The starting design is a helical minibinder of 104 residues, modelled lying against a largely helical patch of its target, the protein with UniProt accession Q8WWC4. Nothing here is measured: every structure and every effect on binding is a prediction.

Target sequence: STEEKPQQHQKTKMIVLGFSNPINWVRTRIKAFLIWAYFDKEFSITEFSEGAKQAFAHVSKLLSQCKFDLLEELVAKEVLHALKEKVTSLPDNHKNALAANIDEIVFTSTGDISIYYDEKGRKFVNILMCFWYLTSANIPSETLRGASVFQVKLGNQNVETKQLLSASYEFQREFTQGVKPDWTIARIEHSKLLE

Starting binder sequence: SPEKEEWSWKAFEKYEQGELDKALEIFKELVKKYPDHLEALALMGLLYLEKGDPRKAIEVLETAISMAPEHVFIYKLLGEMLQELGKHEEAEKYRQKAERLRNE

Co-folded model of the target and the binder:
Amino acid sequence: STEEKPQQHQKTKMIVLGFSNPINWVRTRIKAFLIWAYFDKEFSITEFSEGAKQAFAHVSKLLSQCKFDLLEELVAKEVLHALKEKVTSLPDNHKNALAANIDEIVFTSTGDISIYYDEKGRKFVNILMCFWYLTSANIPSETLRGASVFQVKLGNQNVETKQLLSASYEFQREFTQGVKPDWTIARIEHSKLLE
Amino acid sequence: SPEKEEWSWKAFEKYEQGELDKALEIFKELVKKYPDHLEALALMGLLYLEKGDPRKAIEVLETAISMAPEHVFIYKLLGEMLQELGKHEEAEKYRQKAERLRNE
Repeated sequence: STEEKPQQHQKTKMIVLGFSNPINWVRTRIKAFLIWAYFDKEFSITEFSEGAKQAFAHVSKLLSQCKFDLLEELVAKEVLHALKEKVTSLPDNHKNALAANIDEIVFTSTGDISIYYDEKGRKFVNILMCFWYLTSANIPSETLRGASVFQVKLGNQNVETKQLLSASYEFQREFTQGVKPDWTIARIEHSKLLE
Repeated sequence: SPEKEEWSWKAFEKYEQGELDKALEIFKELVKKYPDHLEALALMGLLYLEKGDPRKAIEVLETAISMAPEHVFIYKLLGEMLQELGKHEEAEKYRQKAERLRNE
């Protein structure tokens, strides 16, 4: 067998997984603890992260299919309105690259958590989630400069090229007593695809 | 306790505004009045870490463990901070303790 696996970004992913970001991790966990302590005793950042990963896969697929009417209950109205023209104008291969298959999301991280009251005393939490995922969409490397390319072995002699892309989704929920406990996506960014 | 919650939130707001010393002063007074106030102790640990003093952060979190030895959250924080200091064996001990407590 003469097959090679040039896994440049696999090495980068392993480095990220092997290095701790302890100040960010500590900050995130303490803020999650505050949500639990003061807003919702059922809140768990681990359970939230699992649900956010599922939501990302679902929403990104619907976005790639331009099924904006199905996104109206999941994505803030102003965000969805701003995205419609951008997504619709993408080439088909770029649209396909928006969709993340759940089994190909290789890394998830929690970014900033904002806990605040607005001027009306309503309680809010915003949680930024960052996702890295593999795609088979055939996008020119010049468009995705900075993205990593992986080769995946299919059988003994077949090699498939996959690209690593990232997206950031900001989730918002109102914790005010009496309000339905729903998370809404208040910001969507897909690096290099939706800027 | 409404008073405890109110002052904890006021100190957290000072922290979010970048007023680390003022936030720390409020948390110190809270812990004097409420010695088992885990939220205050955890935030004091974060404050010391952000001020560049991870050893004091660990001391405060170890105090929190002495006050509430069943709290999984504090053991997870200690594990991460000890990892930062390169004390990997001690970090793993706390992470394992956290896992045992979650399964009980």

The binder's third helix forms the middle of the interface, where Ala42, Leu43 and Leu46 gather around target Ile30, and Leu49 meets target Val26. On the first helix, Trp9 rests against target Ile115 and Tyr117, Phe12 touches target Leu34, and Glu16 forms a salt bridge with target Lys31. On the fifth, Phe73, Leu77, Glu80, Met81 and Glu84 cover a stretch of the target from Pro22 to Phe33. This is the initial working design, which is replaced whenever a variant is predicted to do better.

Q: Does the L49K+H71Y+E84R variant hold on to the target more tightly?

A: Seemingly not; its predicted grip stays similar. Before the swaps, binder Leu49 touches target Val26, Glu84 touches target Pro22, and the loop residue His71 has no stable partner. The variant cannot be placed reliably on the target, so contacts do not explain the result. The swaps are dropped.

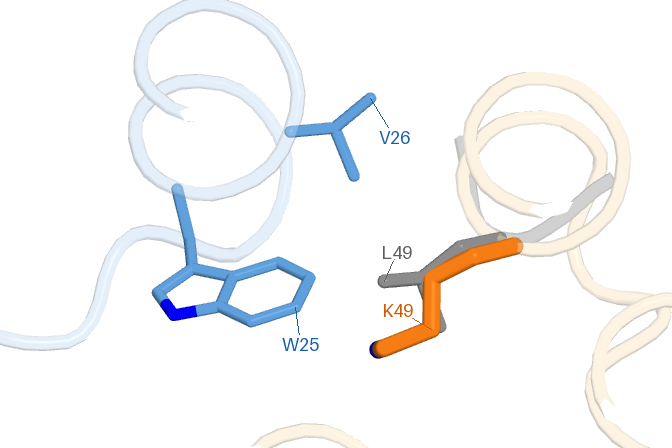
L49K near target Trp25 and Val26, with the old binder laid onto the new pose, the old side chain gray, the new one orange and target residues blue. In every panel, a dashed line is a polar contact in that particular model; the text goes by what most predictions agree on, which may be fewer bonds.

Q: What is the verdict on E16K+L49K+H71Y: tighter, looser, or the same binding?

A: Looser, by prediction, so the working design stays. Binder Glu16 pairs with target Lys31, and a lysine there would replace attraction with repulsion. That makes E16K a reasonable suspect, though the pose is uncertain and the swap is not tested alone.

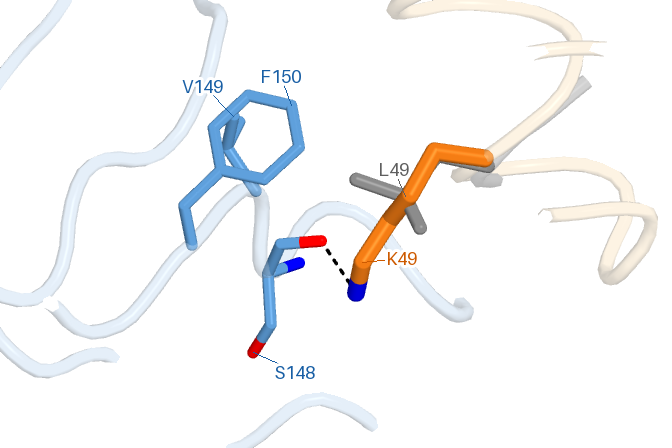
L49K with target Ser148, Val149 and Phe150, the old binder overlaid on the new pose.

Q: Would you estimate that W9Y improves, impairs, or maintains binding?

A: It likely maintains predicted binding. Where binder Trp9 lies against target Ile115 and Tyr117, tyrosine leans on target Tyr38 and hydrogen-bonds to its backbone. Binder Glu13 picks up target Tyr117, while target Lys31 trades its salt bridge with Glu16 for a hydrogen bond from binder Tyr15. Gains and losses may cancel, and Trp9 stays.

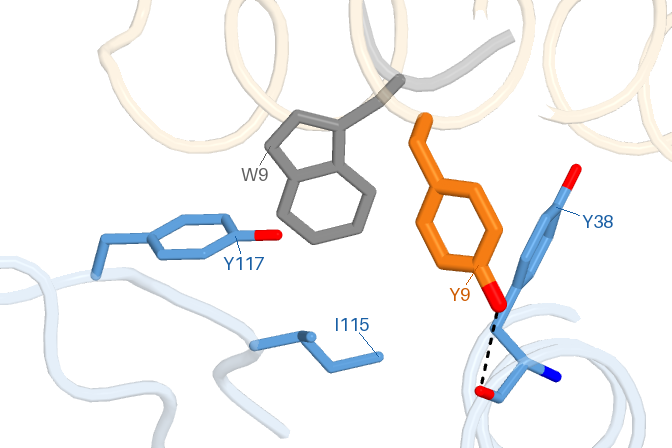
W9Y with target Tyr38, Ile115 and Tyr117.

Q: Is there any binding benefit from E16K+E84R?

A: None. The pair is a predicted liability and is dropped. Both swaps turn a negative binder side chain positive, one beside target Lys31 and the other beside target Pro22, and no dependable pose emerges. Since both weakened variants so far contain E16K, suspicion of that charge reversal grows.

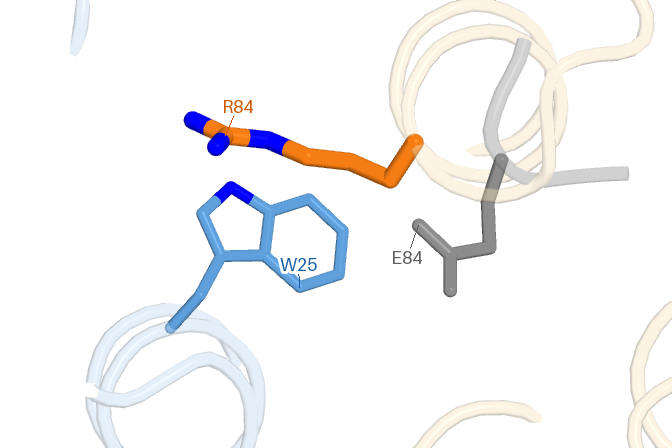
E84R near target Trp25, the old binder overlaid on the new pose.

Q: Relative to the working design, would L77M be expected to raise or lower binding?

A: Raise it, according to the prediction. Binder Leu77 touches target Val26 and Ile30, whereas methionine meets target Phe33 in a shifted pose. Binder Trp9 leaves target Tyr117 and gains Leu34 and Tyr38, and binder Ser8 also reaches Tyr38. Flexible methionine often fits well against aromatic rings, but the benefit may come from the wider repositioning. L77M enters the working design.

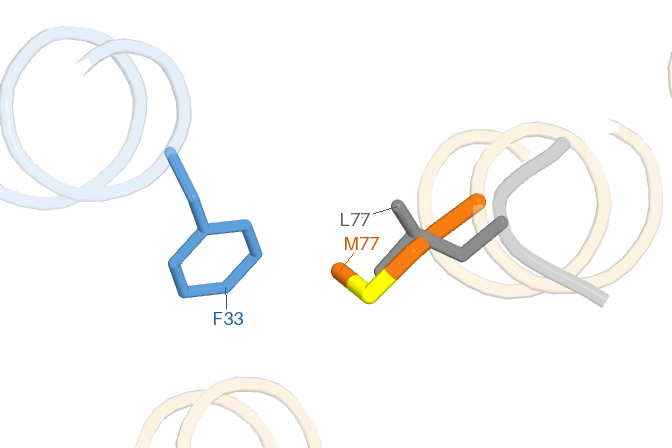
L77M beside target Phe33, the old binder overlaid on the new pose.

Q: Does the L46V variant grip the target more tightly?

A: Seemingly not; its predicted grip loosens greatly. In the working design, binder Leu46 sits centrally against target Arg29 and Ile30. Valine is shorter and less comfortable in a helix, so it may fail to fill that space, though the variant has no trustworthy pose to confirm this. Leu46 stays.

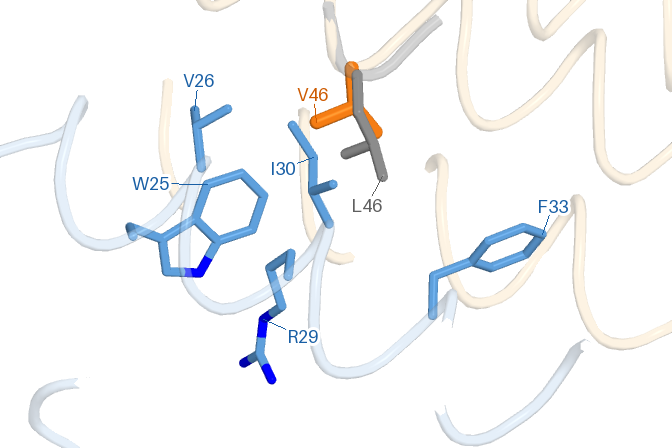
L46V with target Trp25, Val26, Arg29, Ile30 and Phe33.

Q: Is binding tighter, looser, or the same with A42V?

A: Tighter, as modelled, and the swap is kept. Binder Ala42 now faces target Phe33, and valine keeps that partner, probably covering more of the ring with its extra methyl groups. Meanwhile, binder Met77 moves from target Phe33 to Arg29. Note that valine adds bulk here, whereas at position 46 it takes bulk away.

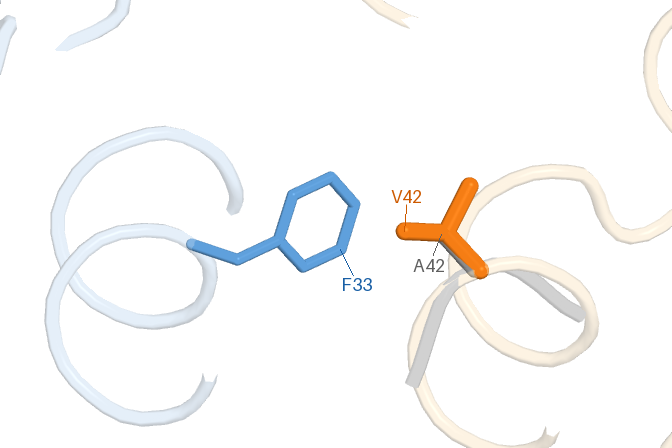
A42V beside target Phe33.

Q: Is L47F+M77L likely to improve, impair, or maintain binding?

A: It is predicted to maintain it. Binder Leu47, on the third helix, only grazes target Ile30, and the larger phenylalanine makes fuller contact. At position 77, however, leucine merely brushes target Trp25 and Arg29, where methionine rests against Arg29. One change may offset the other, and the working design is unchanged.

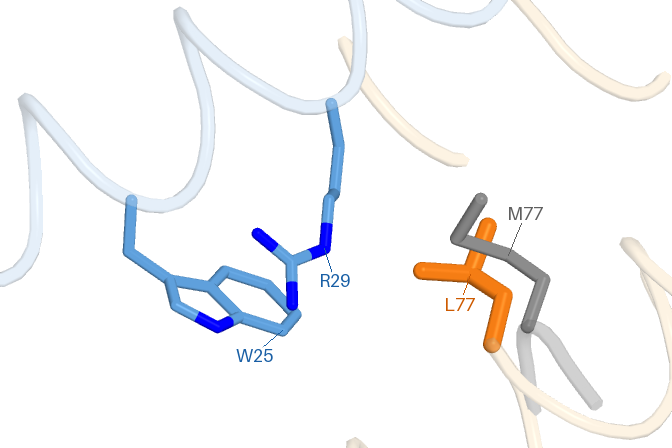
M77L with target Trp25 and Arg29.

Q: Does E16Q+L47F+M77L bring any binding benefit?

A: None. It is a large predicted liability and is discarded. Only E16Q separates it from the previous variant, which points to that swap. The new pose is unreliable, but neutral glutamine cannot reproduce the salt bridge from binder Glu16 to target Lys31, a plausible cause of the loss.

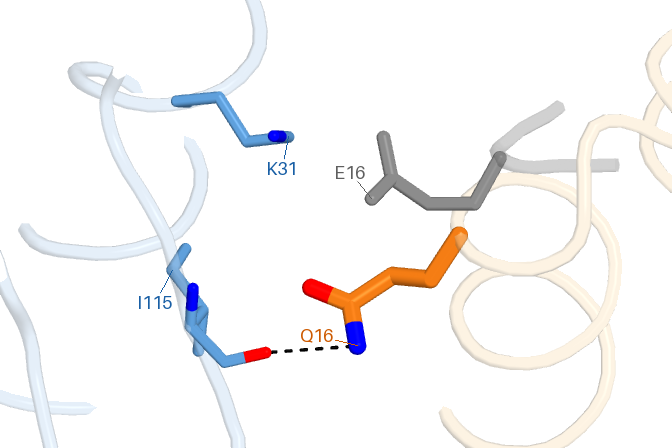
E16Q with target Lys31 and Ile115.

Q: Should L47F+L49M+M77L raise or lower binding compared with the working design?

A: It is expected to raise it, and all three swaps are carried forward. Binder Phe47 lies against target Ile30, Met49 keeps the contact with target Val26, Leu77 settles on target Trp25 and Arg29, and Met81 gains target Trp25. Because L47F+M77L alone makes little difference, L49M supplies the gain in this setting. Its longer, more flexible chain may help this end of the interface seat more closely.

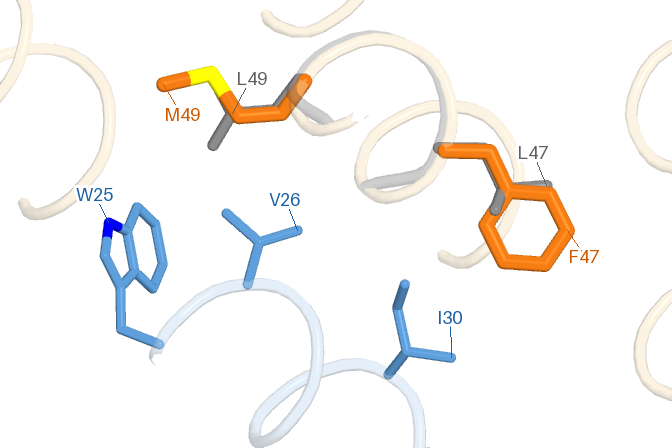
L49M and L47F with target Trp25, Val26 and Ile30.

Q: Does the L43W+F47Y variant hold the target more firmly?

A: Seemingly not; its computed hold is far weaker, and neither swap is kept. Binder Leu43 nestles against target Phe33 and Leu34, and Phe47 against target Ile30. Tryptophan could crowd this nonpolar patch, and tyrosine could bury an unpaired hydroxyl. With the swaps made together and no reliable pose, the loss cannot be assigned to either.

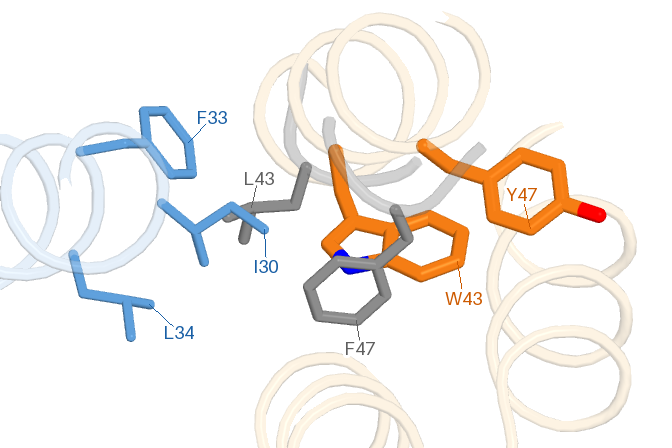
L43W and F47Y with target Ile30, Phe33 and Leu34.

Q: What is your verdict on L77M+E84Q: tighter, looser, or the same?

A: About the same, by prediction, so the working design stands. Methionine loses the steady contacts of binder Leu77 with target Trp25 and Arg29, while Gln84 touches Trp25 as Glu84 does. Binder Tyr15 gains a hydrogen bond to target Arg27, and Glu16 a salt bridge to it, which may compensate. The value of methionine at 77 appears to depend on its surroundings.

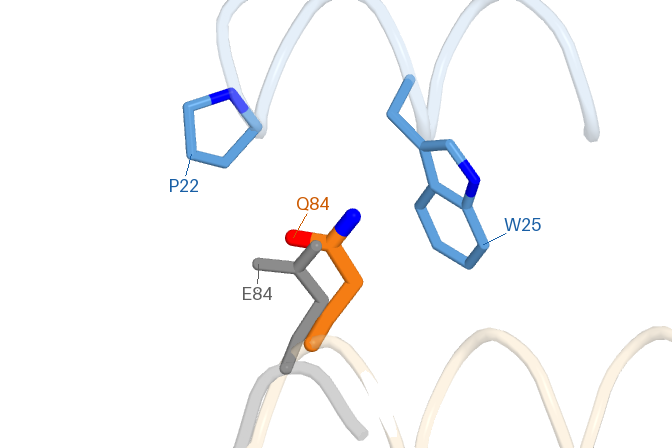
E84Q with target Pro22 and Trp25.

Q: Would E84Q alone improve, impair, or maintain binding?

A: It probably impairs predicted binding, though with some doubt. Binder residue 84 still touches target Trp25, but Met81 loses that ring, Leu77 loses target Arg29, and Glu39 loses a salt bridge with target Lys41. Any cost seems indirect, and the local contact does not explain it. Glu84 stays.

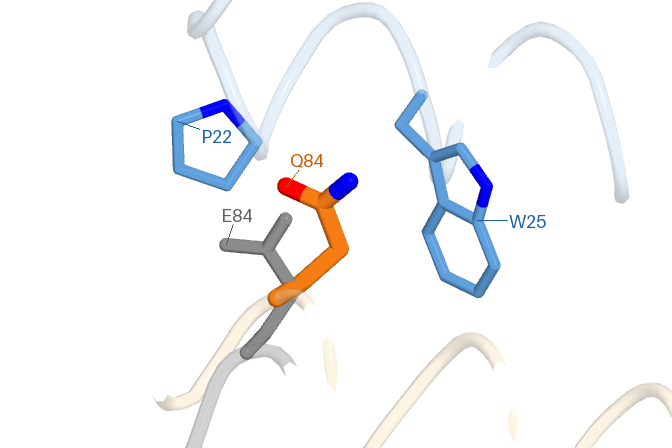
E84Q beside target Pro22 and Trp25.

Q: Is there any binding benefit from E16Q on its own?

A: None. It is a predicted liability. Binder Gln16 finds no lasting partner in place of target Lys31. Along the same helix, Trp9 loses target Leu34 and Tyr38, and Phe12 loses target Ile30. The salt bridge may therefore help hold the first helix in place, which fits the setbacks with both glutamine and lysine. Glu16 stays.

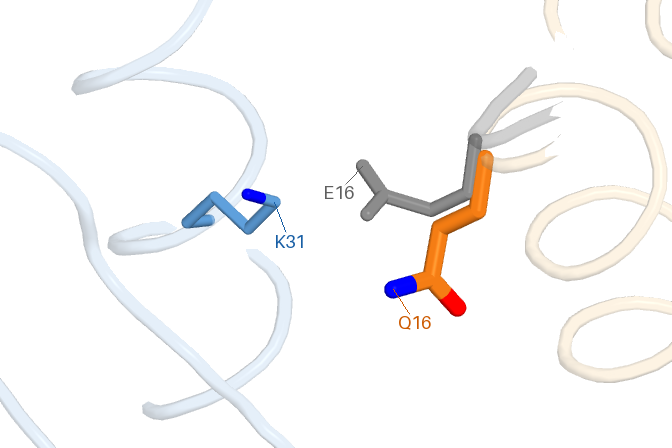
E16Q beside target Lys31.

The best design overall is the starting binder with A42V+L47F+L49M, position 77 having returned to leucine. It is predicted to bind far better than the start, with moderate confidence in its modelled interface.

Final binder sequence: SPEKEEWSWKAFEKYEQGELDKALEIFKELVKKYPDHLEALVLMGLFYMEKGDPRKAIEVLETAISMAPEHVFIYKLLGEMLQELGKHEEAEKYRQKAERLRNE

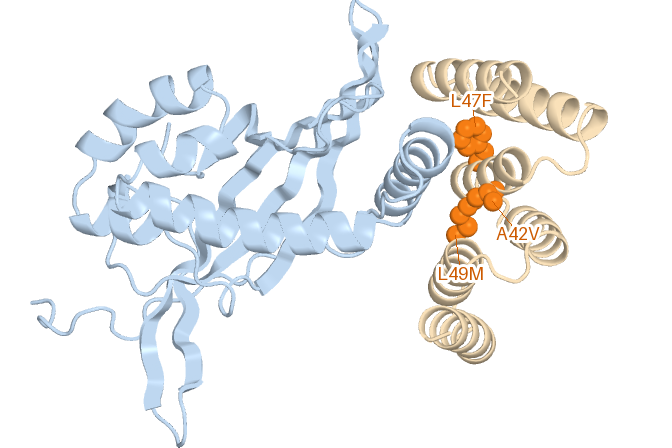
The whole final complex, with the target pale blue, the binder pale orange and the side chains from A42V+L47F+L49M as orange spheres.

The predictions favor a binder that covers the target's nonpolar helical face with closely fitted side chains. On the binder's third helix, that means valine at 42 against target Phe33, leucine at 43 against Phe33 and Leu34, leucine at 46 against Arg29 and Ile30, and methionine at 49 against Val26. Phenylalanine at 47 fits against target Ile30, though its own benefit is not isolated. At the flanks, binder position 9 accepts tryptophan or tyrosine near target Tyr38, and position 77 takes leucine or methionine depending on its neighbors.

The predictions also favor a negative charge at binder position 16, opposite target Lys31, and more tentatively glutamate at 84. They argue against neutralizing or reversing the charge at 16, shortening Leu46, or placing tryptophan at 43 together with tyrosine at 47.